# Substitutions in a minibinder against the bacterial UPF0235 protein D0433_08540

Target, UPF0235 protein D0433_08540: MSGKYIAVYVHPRARQRRIALRGENRYEVWVPEAPADGAANKAVQRLLAEALTVAPSRLALIRGHTSRKKVFQLMSA

Starting binder: MPRMSREDFEQMRKWQLFAEQDFLNKREEFIKNGENDGDKRAEFKQDRRDFLEFARDYLEVEENYLKQLEQ

Here is the predicted structure of the unmutated complex.
Amino acid sequence: MSGKYIAVYVHPRARQRRIALRGENRYEVWVPEAPADGAANKAVQRLLAEALTVAPSRLALIRGHTSRKKVFQLMSA
Amino acid sequence: MPRMSREDFEQMRKWQLFAEQDFLNKREEFIKNGENDGDKRAEFKQDRRDFLEFARDYLEVEENYLKQLEQ
């Protein structure tokens, strides 16, 4: 299992929550939250965790705190 | 900070290269087709900001990896 890091492109202010796989460990995510603060980041984390069937606490945002291009780290169980 | 394997660093580098190519393509499209459209100008400014932050974060990843090699 080589996919320790996960790249995400975020579409804020979306009409509904959605996630789509776009390549090896690369996703697009749609969330209704505005991009400004941590709310969008938490929404993305939760949606990604649900898609990966892991607890949200196993995903740490390590790049892109204020960017639509983000990287999360998936920690070992 | 956990140590980053060479494989993990190569993945980070791949995503940075991807972001660079994506931004160059968006810049080219903007120059050719978007300069006279206010919505396209705003979108390009956002594309620029997203890229610059992502790249800045990558340089920190790269610096930390280089320091790791100094062991």

All structures and binding effects here are computed, and confirming them would take experiments.

## Round 1

Changing binder Gln46 to Glu, Asp50 to Glu and Glu53 to Lys lowers predicted affinity. Originally, these helix 2 residues hold a target loop: Gln46 rests against its Arg68, Asp50 forms a salt bridge with that arginine, and Glu53 hydrogen-bonds to Thr66 and Ser67. The variant cannot be placed reliably, and no single substitution can be blamed. The starting design remains the running best.

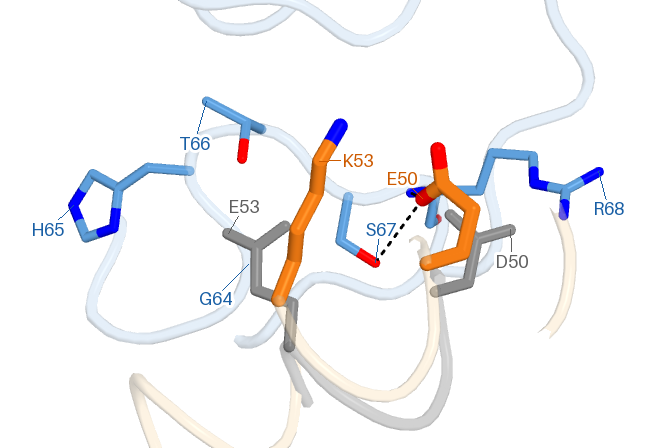
Glu53 to Lys and Asp50 to Glu near target Thr66, Ser67 and Arg68, with old side chains gray, new ones orange and target residues blue. Here and below, any dashes link polar atoms that lie close in one sampled model; the text goes by what most predictions agree on, which may be fewer bonds.

## Round 2

With Trp15 to Met, Phe18 to Tyr and Asp50 to Phe, predicted affinity falls sharply. In the running best, Trp15 on helix 1 covers target Tyr5, Ile6, Ala7, Asn25 and Val71. Losing that ring or the charge of Asp50 could be costly, but the variant has no dependable modelled complex to inspect.

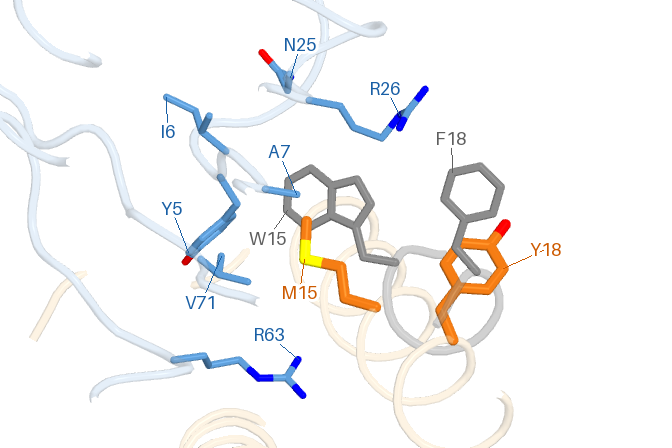
Trp15 to Met and Phe18 to Tyr near target Tyr5, Ala7, Arg26 and Val71.

## Round 3

Asp8 to Leu, Phe54 to Tyr and Asp57 to Glu together bring a large fall in predicted affinity. Beforehand, Asp8 touches target Tyr5, Phe54 nestles among target Arg63, Lys69 and Val71, and Asp57 hydrogen-bonds to the backbone of target Gly64. The added hydroxyl may fit poorly at position 54, though the variant's placement is uncertain.

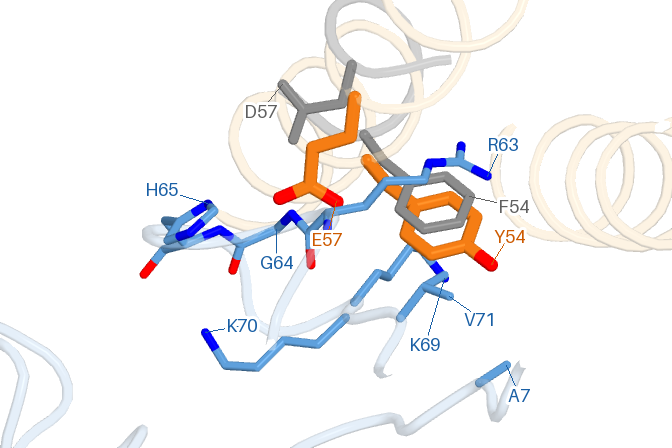
Phe54 to Tyr and Asp57 to Glu, overlaid on the earlier design's pose, near target Arg63, Gly64, Lys69 and Val71.

## Round 4

Trp15 to Phe raises predicted affinity substantially. The smaller ring keeps the contacts with target Tyr5, Ile6, Ala7 and Val71 and trades Asn25 for Arg26, while binder Met4 loses touch with Tyr5. Phenylalanine probably sits more comfortably on these strands than the bulky indole does. This variant becomes the running best.

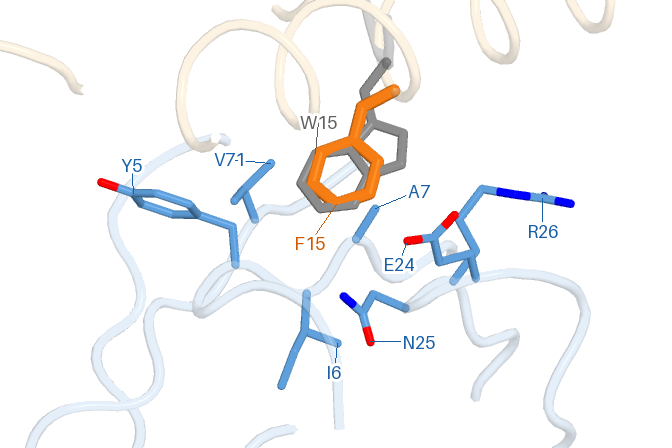
Trp15 to Phe among target Tyr5, Ile6, Ala7, Asn25, Arg26 and Val71.

## Round 5

After Lys26 to Met, predicted affinity falls. Binder Lys26 lies near target Lys69, so removing its charge might be expected to relieve repulsion. The methionine only grazes target Tyr9, and binder Gln11 gains a hydrogen bond to the backbone of target Tyr5. These contacts do not explain the loss.

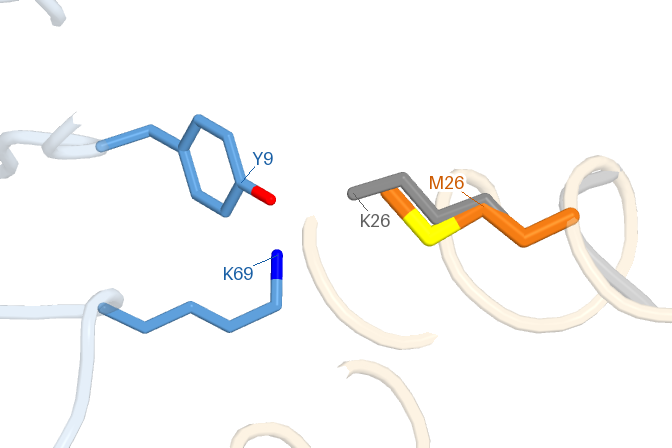
Lys26 to Met beside target Tyr9 and Lys69.

## Round 6

Pro2 to Ser leaves predicted affinity about the same. This position lies in the binder's N-terminal loop, where neither residue makes lasting contact with the target. The running best keeps proline.

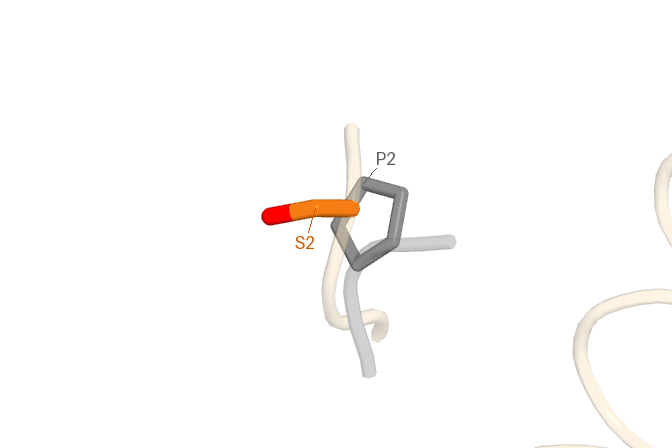
Pro2 to Ser, with no target residue near enough to draw.

## Round 7

Asp50 to Glu, made alone, has little effect on predicted affinity. The longer acid preserves the salt bridge to target Arg68 and the hydrogen bond to its backbone, while contacts elsewhere are both gained and lost. Charge seems to matter more than length here, which suggests that the loss in round 1 involves the other substitutions. Asp50 stays.

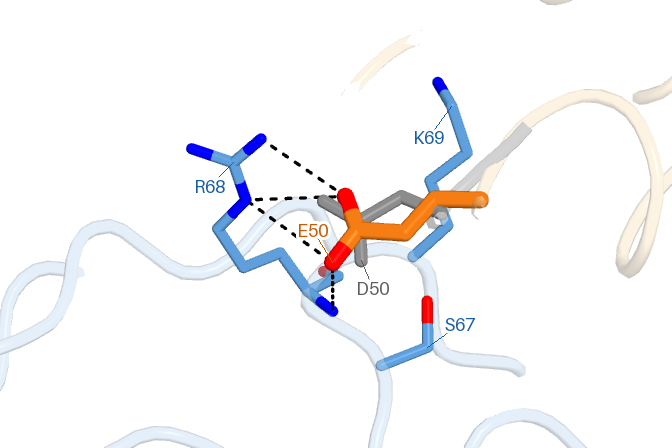
Asp50 to Glu next to target Ser67, Arg68 and Lys69.

## Round 8

Changing Glu53 to Trp reduces predicted affinity. The glutamate hydrogen-bonds to target Thr66 and lies against Ser67, whereas tryptophan merely brushes both. A large ring is probably a poor partner for these small, polar loop residues.

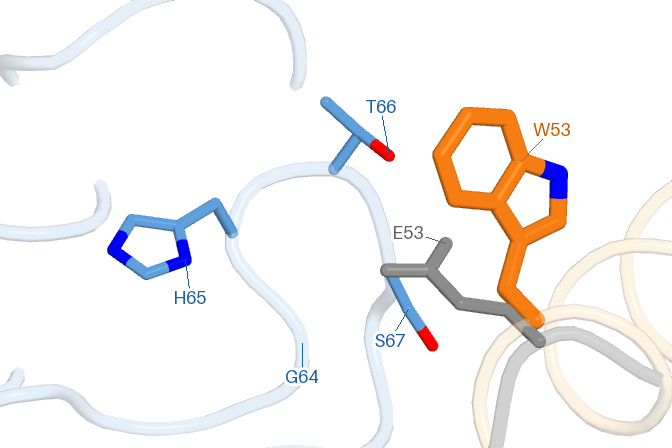
Glu53 to Trp by target Thr66 and Ser67.

## Round 9

With Pro2 to Ser, Gln11 to Tyr and Val61 to Ile, predicted affinity rises. Gln11 on helix 1 hydrogen-bonds to target Asn25; tyrosine instead lies along target Gly3, Lys4 and Tyr5 and hydrogen-bonds to the Lys4 backbone. On helix 2, isoleucine settles against target Arg63, which valine hardly reaches.

Either larger side chain could supply the gain by covering more surface, while Ser2 still has no stable partner. All three substitutions enter the running best.

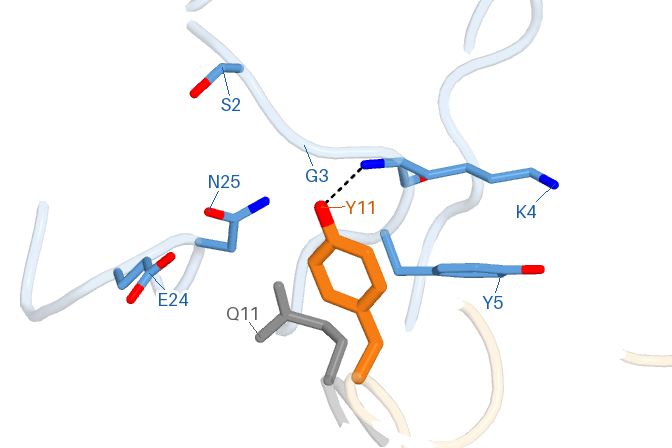
Gln11 to Tyr near target Gly3, Lys4, Tyr5 and Asn25.

## Round 10

Reverting Phe15 to Trp sends predicted affinity steeply down. Phenylalanine contacts target Tyr5, Ile6, Ala7, Asn25 and Val71, but tryptophan now meets only Ala7 and Arg26. Binder Tyr11 also loses its hold on target Lys4. As in round 4, the indole seems too bulky to sit well here.

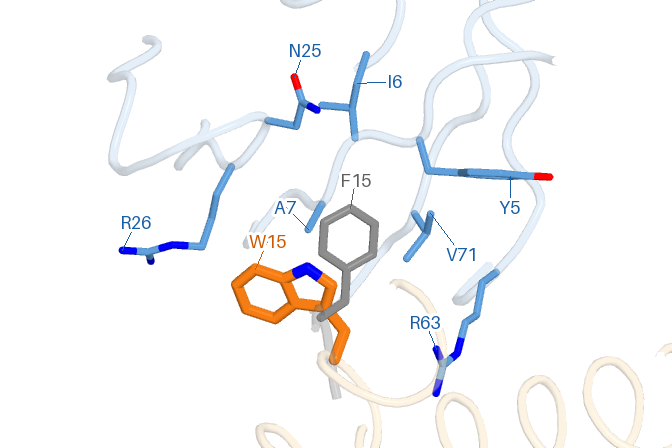
Phe15 to Trp among target Tyr5, Ala7, Arg26 and Val71.

## Round 11

Phe18 to His makes no appreciable difference to predicted affinity. Both rings lean on target Arg26, and histidine adds a hydrogen bond to it. That bond may do little more than replace bonds to water. The running best retains Phe18.

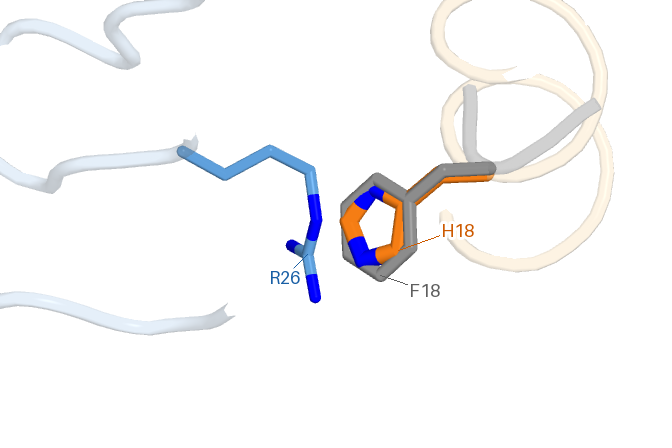
Phe18 to His beside target Arg26.

## Round 12

Combining Phe18 to Gln, Phe54 to Met and Asp57 to Glu lowers predicted affinity greatly. Gln18 loses target Arg26, and Met54 keeps a backbone hydrogen bond to target Arg63 but gives up the packing against Arg63 and Val71. The binder shifts, and although Glu57 gains a salt bridge to Arg63, Phe15 leaves target Tyr5. Lost aromatic packing is a plausible cause, but the effects cannot be separated.

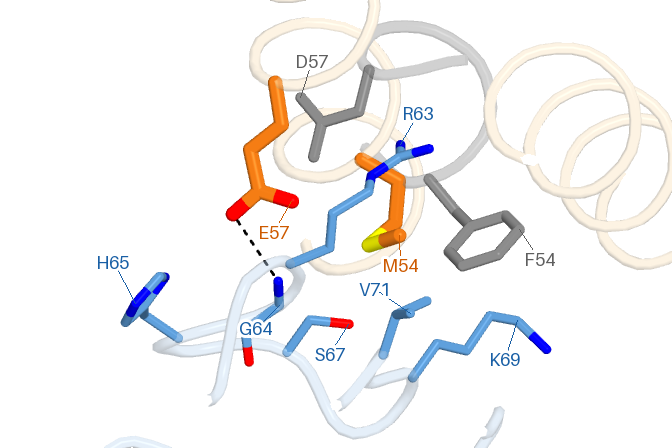
Phe54 to Met and Asp57 to Glu near target Arg63, Gly64, Lys69 and Val71.

## Round 13

Under Tyr11 to His, Phe18 to His and Glu53 to Asp, predicted affinity falls a long way. His11 touches target Tyr5 but misses Gly3 and Lys4, and Asp53 loses an already faint contact with the target loop. Since His18 alone is neutral, suspicion rests on positions 11 and 53, or on the combination.

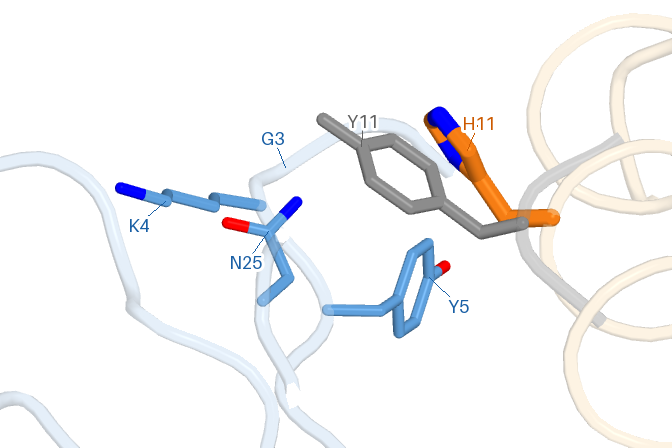
Tyr11 to His near target Gly3, Lys4 and Tyr5.

## Round 14

Asp22 to Ala causes a severe drop in predicted affinity. This helix 1 aspartate forms a salt bridge with target Lys69, and without it no reliable binding arrangement emerges. Because nothing else is changed, the result points to that charge pair as an anchor.

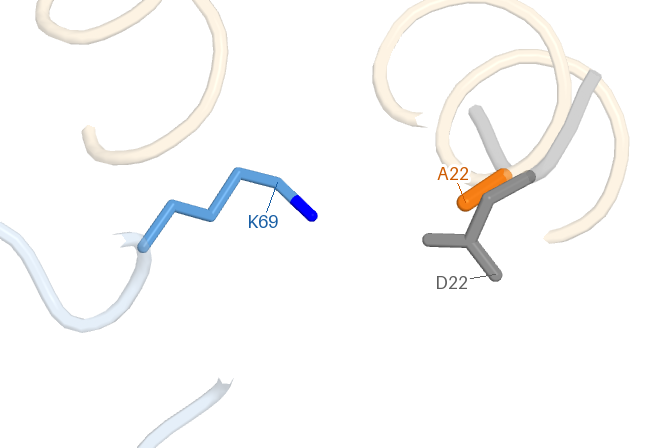
Asp22 to Ala opposite target Lys69.

## Round 15

Gln46 to Phe, Asp50 to Asn and Asp57 to Ala leave predicted affinity far lower. In the running best, Gln46 and Asp50 both engage target Arg68, while Asp57 only skims target Arg63 and Gly64. Removing acids that face a basic surface probably hurts, although the variant's position is too uncertain to show how.

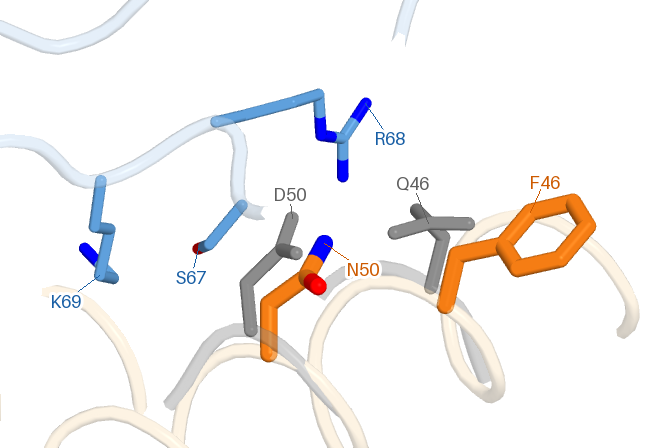
Asp50 to Asn and Gln46 to Phe, overlaid on the earlier design's pose, near target Ser67, Arg68 and Lys69.

## Round 16

Following Asp8 to Ala, Phe15 to Leu and Phe54 to Lys, predicted affinity plunges. The substitutions remove a salt bridge to target Lys4 and both rings touching target Val71, and put a positive charge at a position facing target Arg63 and Lys69. Any of these could contribute, and the variant finds no convincing placement.

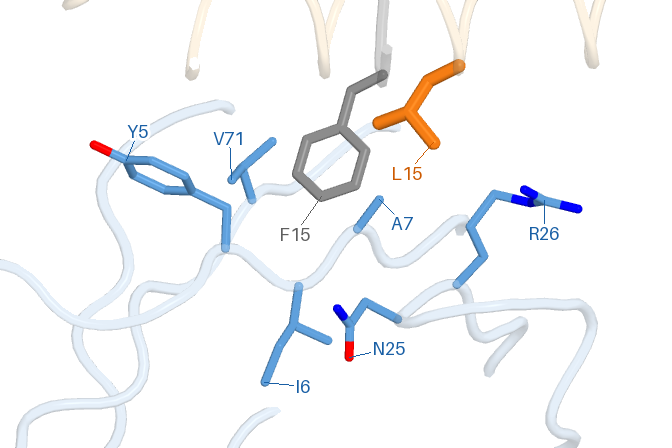
Phe15 to Leu among target Tyr5, Ile6, Ala7 and Val71.

## Round 17

Asp47 to Gly lowers predicted affinity. The aspartate's salt bridge to target Arg68 disappears, and farther away binder Tyr11 lets go of target Lys4. Besides removing the charge, flexible glycine may loosen helix 2.

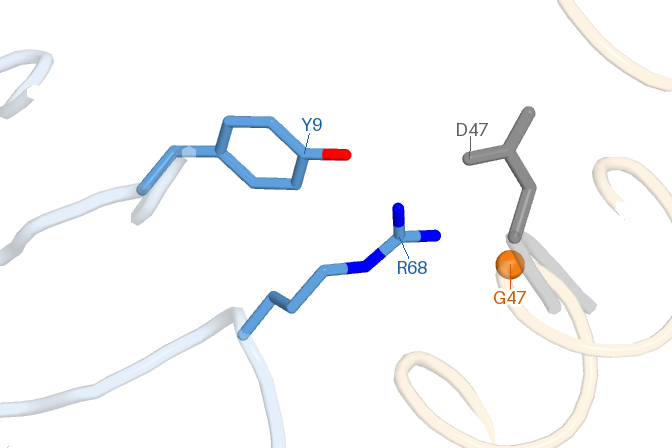
Asp47 to Gly near target Tyr9 and Arg68.

## Round 18

With Met12 to His, predicted affinity holds roughly steady. Histidine keeps this helix 1 position against target Tyr5 and adds a hydrogen bond to target Arg63. As in round 11, an extra bond brings no clear benefit, so Met12 stays.

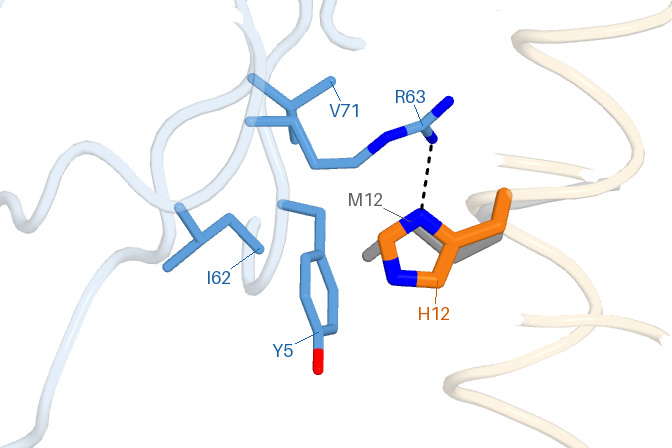
Met12 to His near target Tyr5 and Arg63.

## The final design and what the target wants

The best design comes from round 9 and carries Pro2 to Ser, Gln11 to Tyr, Trp15 to Phe and Val61 to Ile. Its interface is modelled with confidence, and its predicted affinity is far above that of the starting binder.

Final binder: MSRMSREDFEYMRKFQLFAEQDFLNKREEFIKNGENDGDKRAEFKQDRRDFLEFARDYLEIEENYLKQLEQ

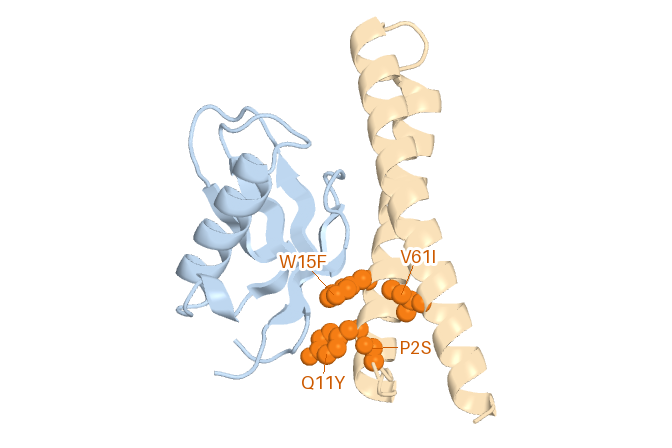
The final complex, with the target pale blue, the binder pale orange and side chains that differ from the start as orange spheres.

The predictions favor well-fitted rings on the target's strands. The clearest case is binder Phe15, over target Tyr5, Ile6, Ala7 and Val71. They also favor keeping Phe54 against target Arg63, Lys69 and Val71, Tyr11 along the target's N-terminal segment, and Ile61 beside Arg63, although that evidence comes from combined substitutions.

Around this packing, they favor acids facing the target's basic residues: Asp22 for Lys69, and Asp47 plus either Asp or Glu at position 50 for Arg68. Binder positions 12 and 18 each tolerate histidine, and position 2 accepts proline or serine.

The changes predicted to weaken binding, and so best avoided, include tryptophan at binder position 15 or 53, methionine in place of Lys26, and removal of the acids at positions 22 and 47.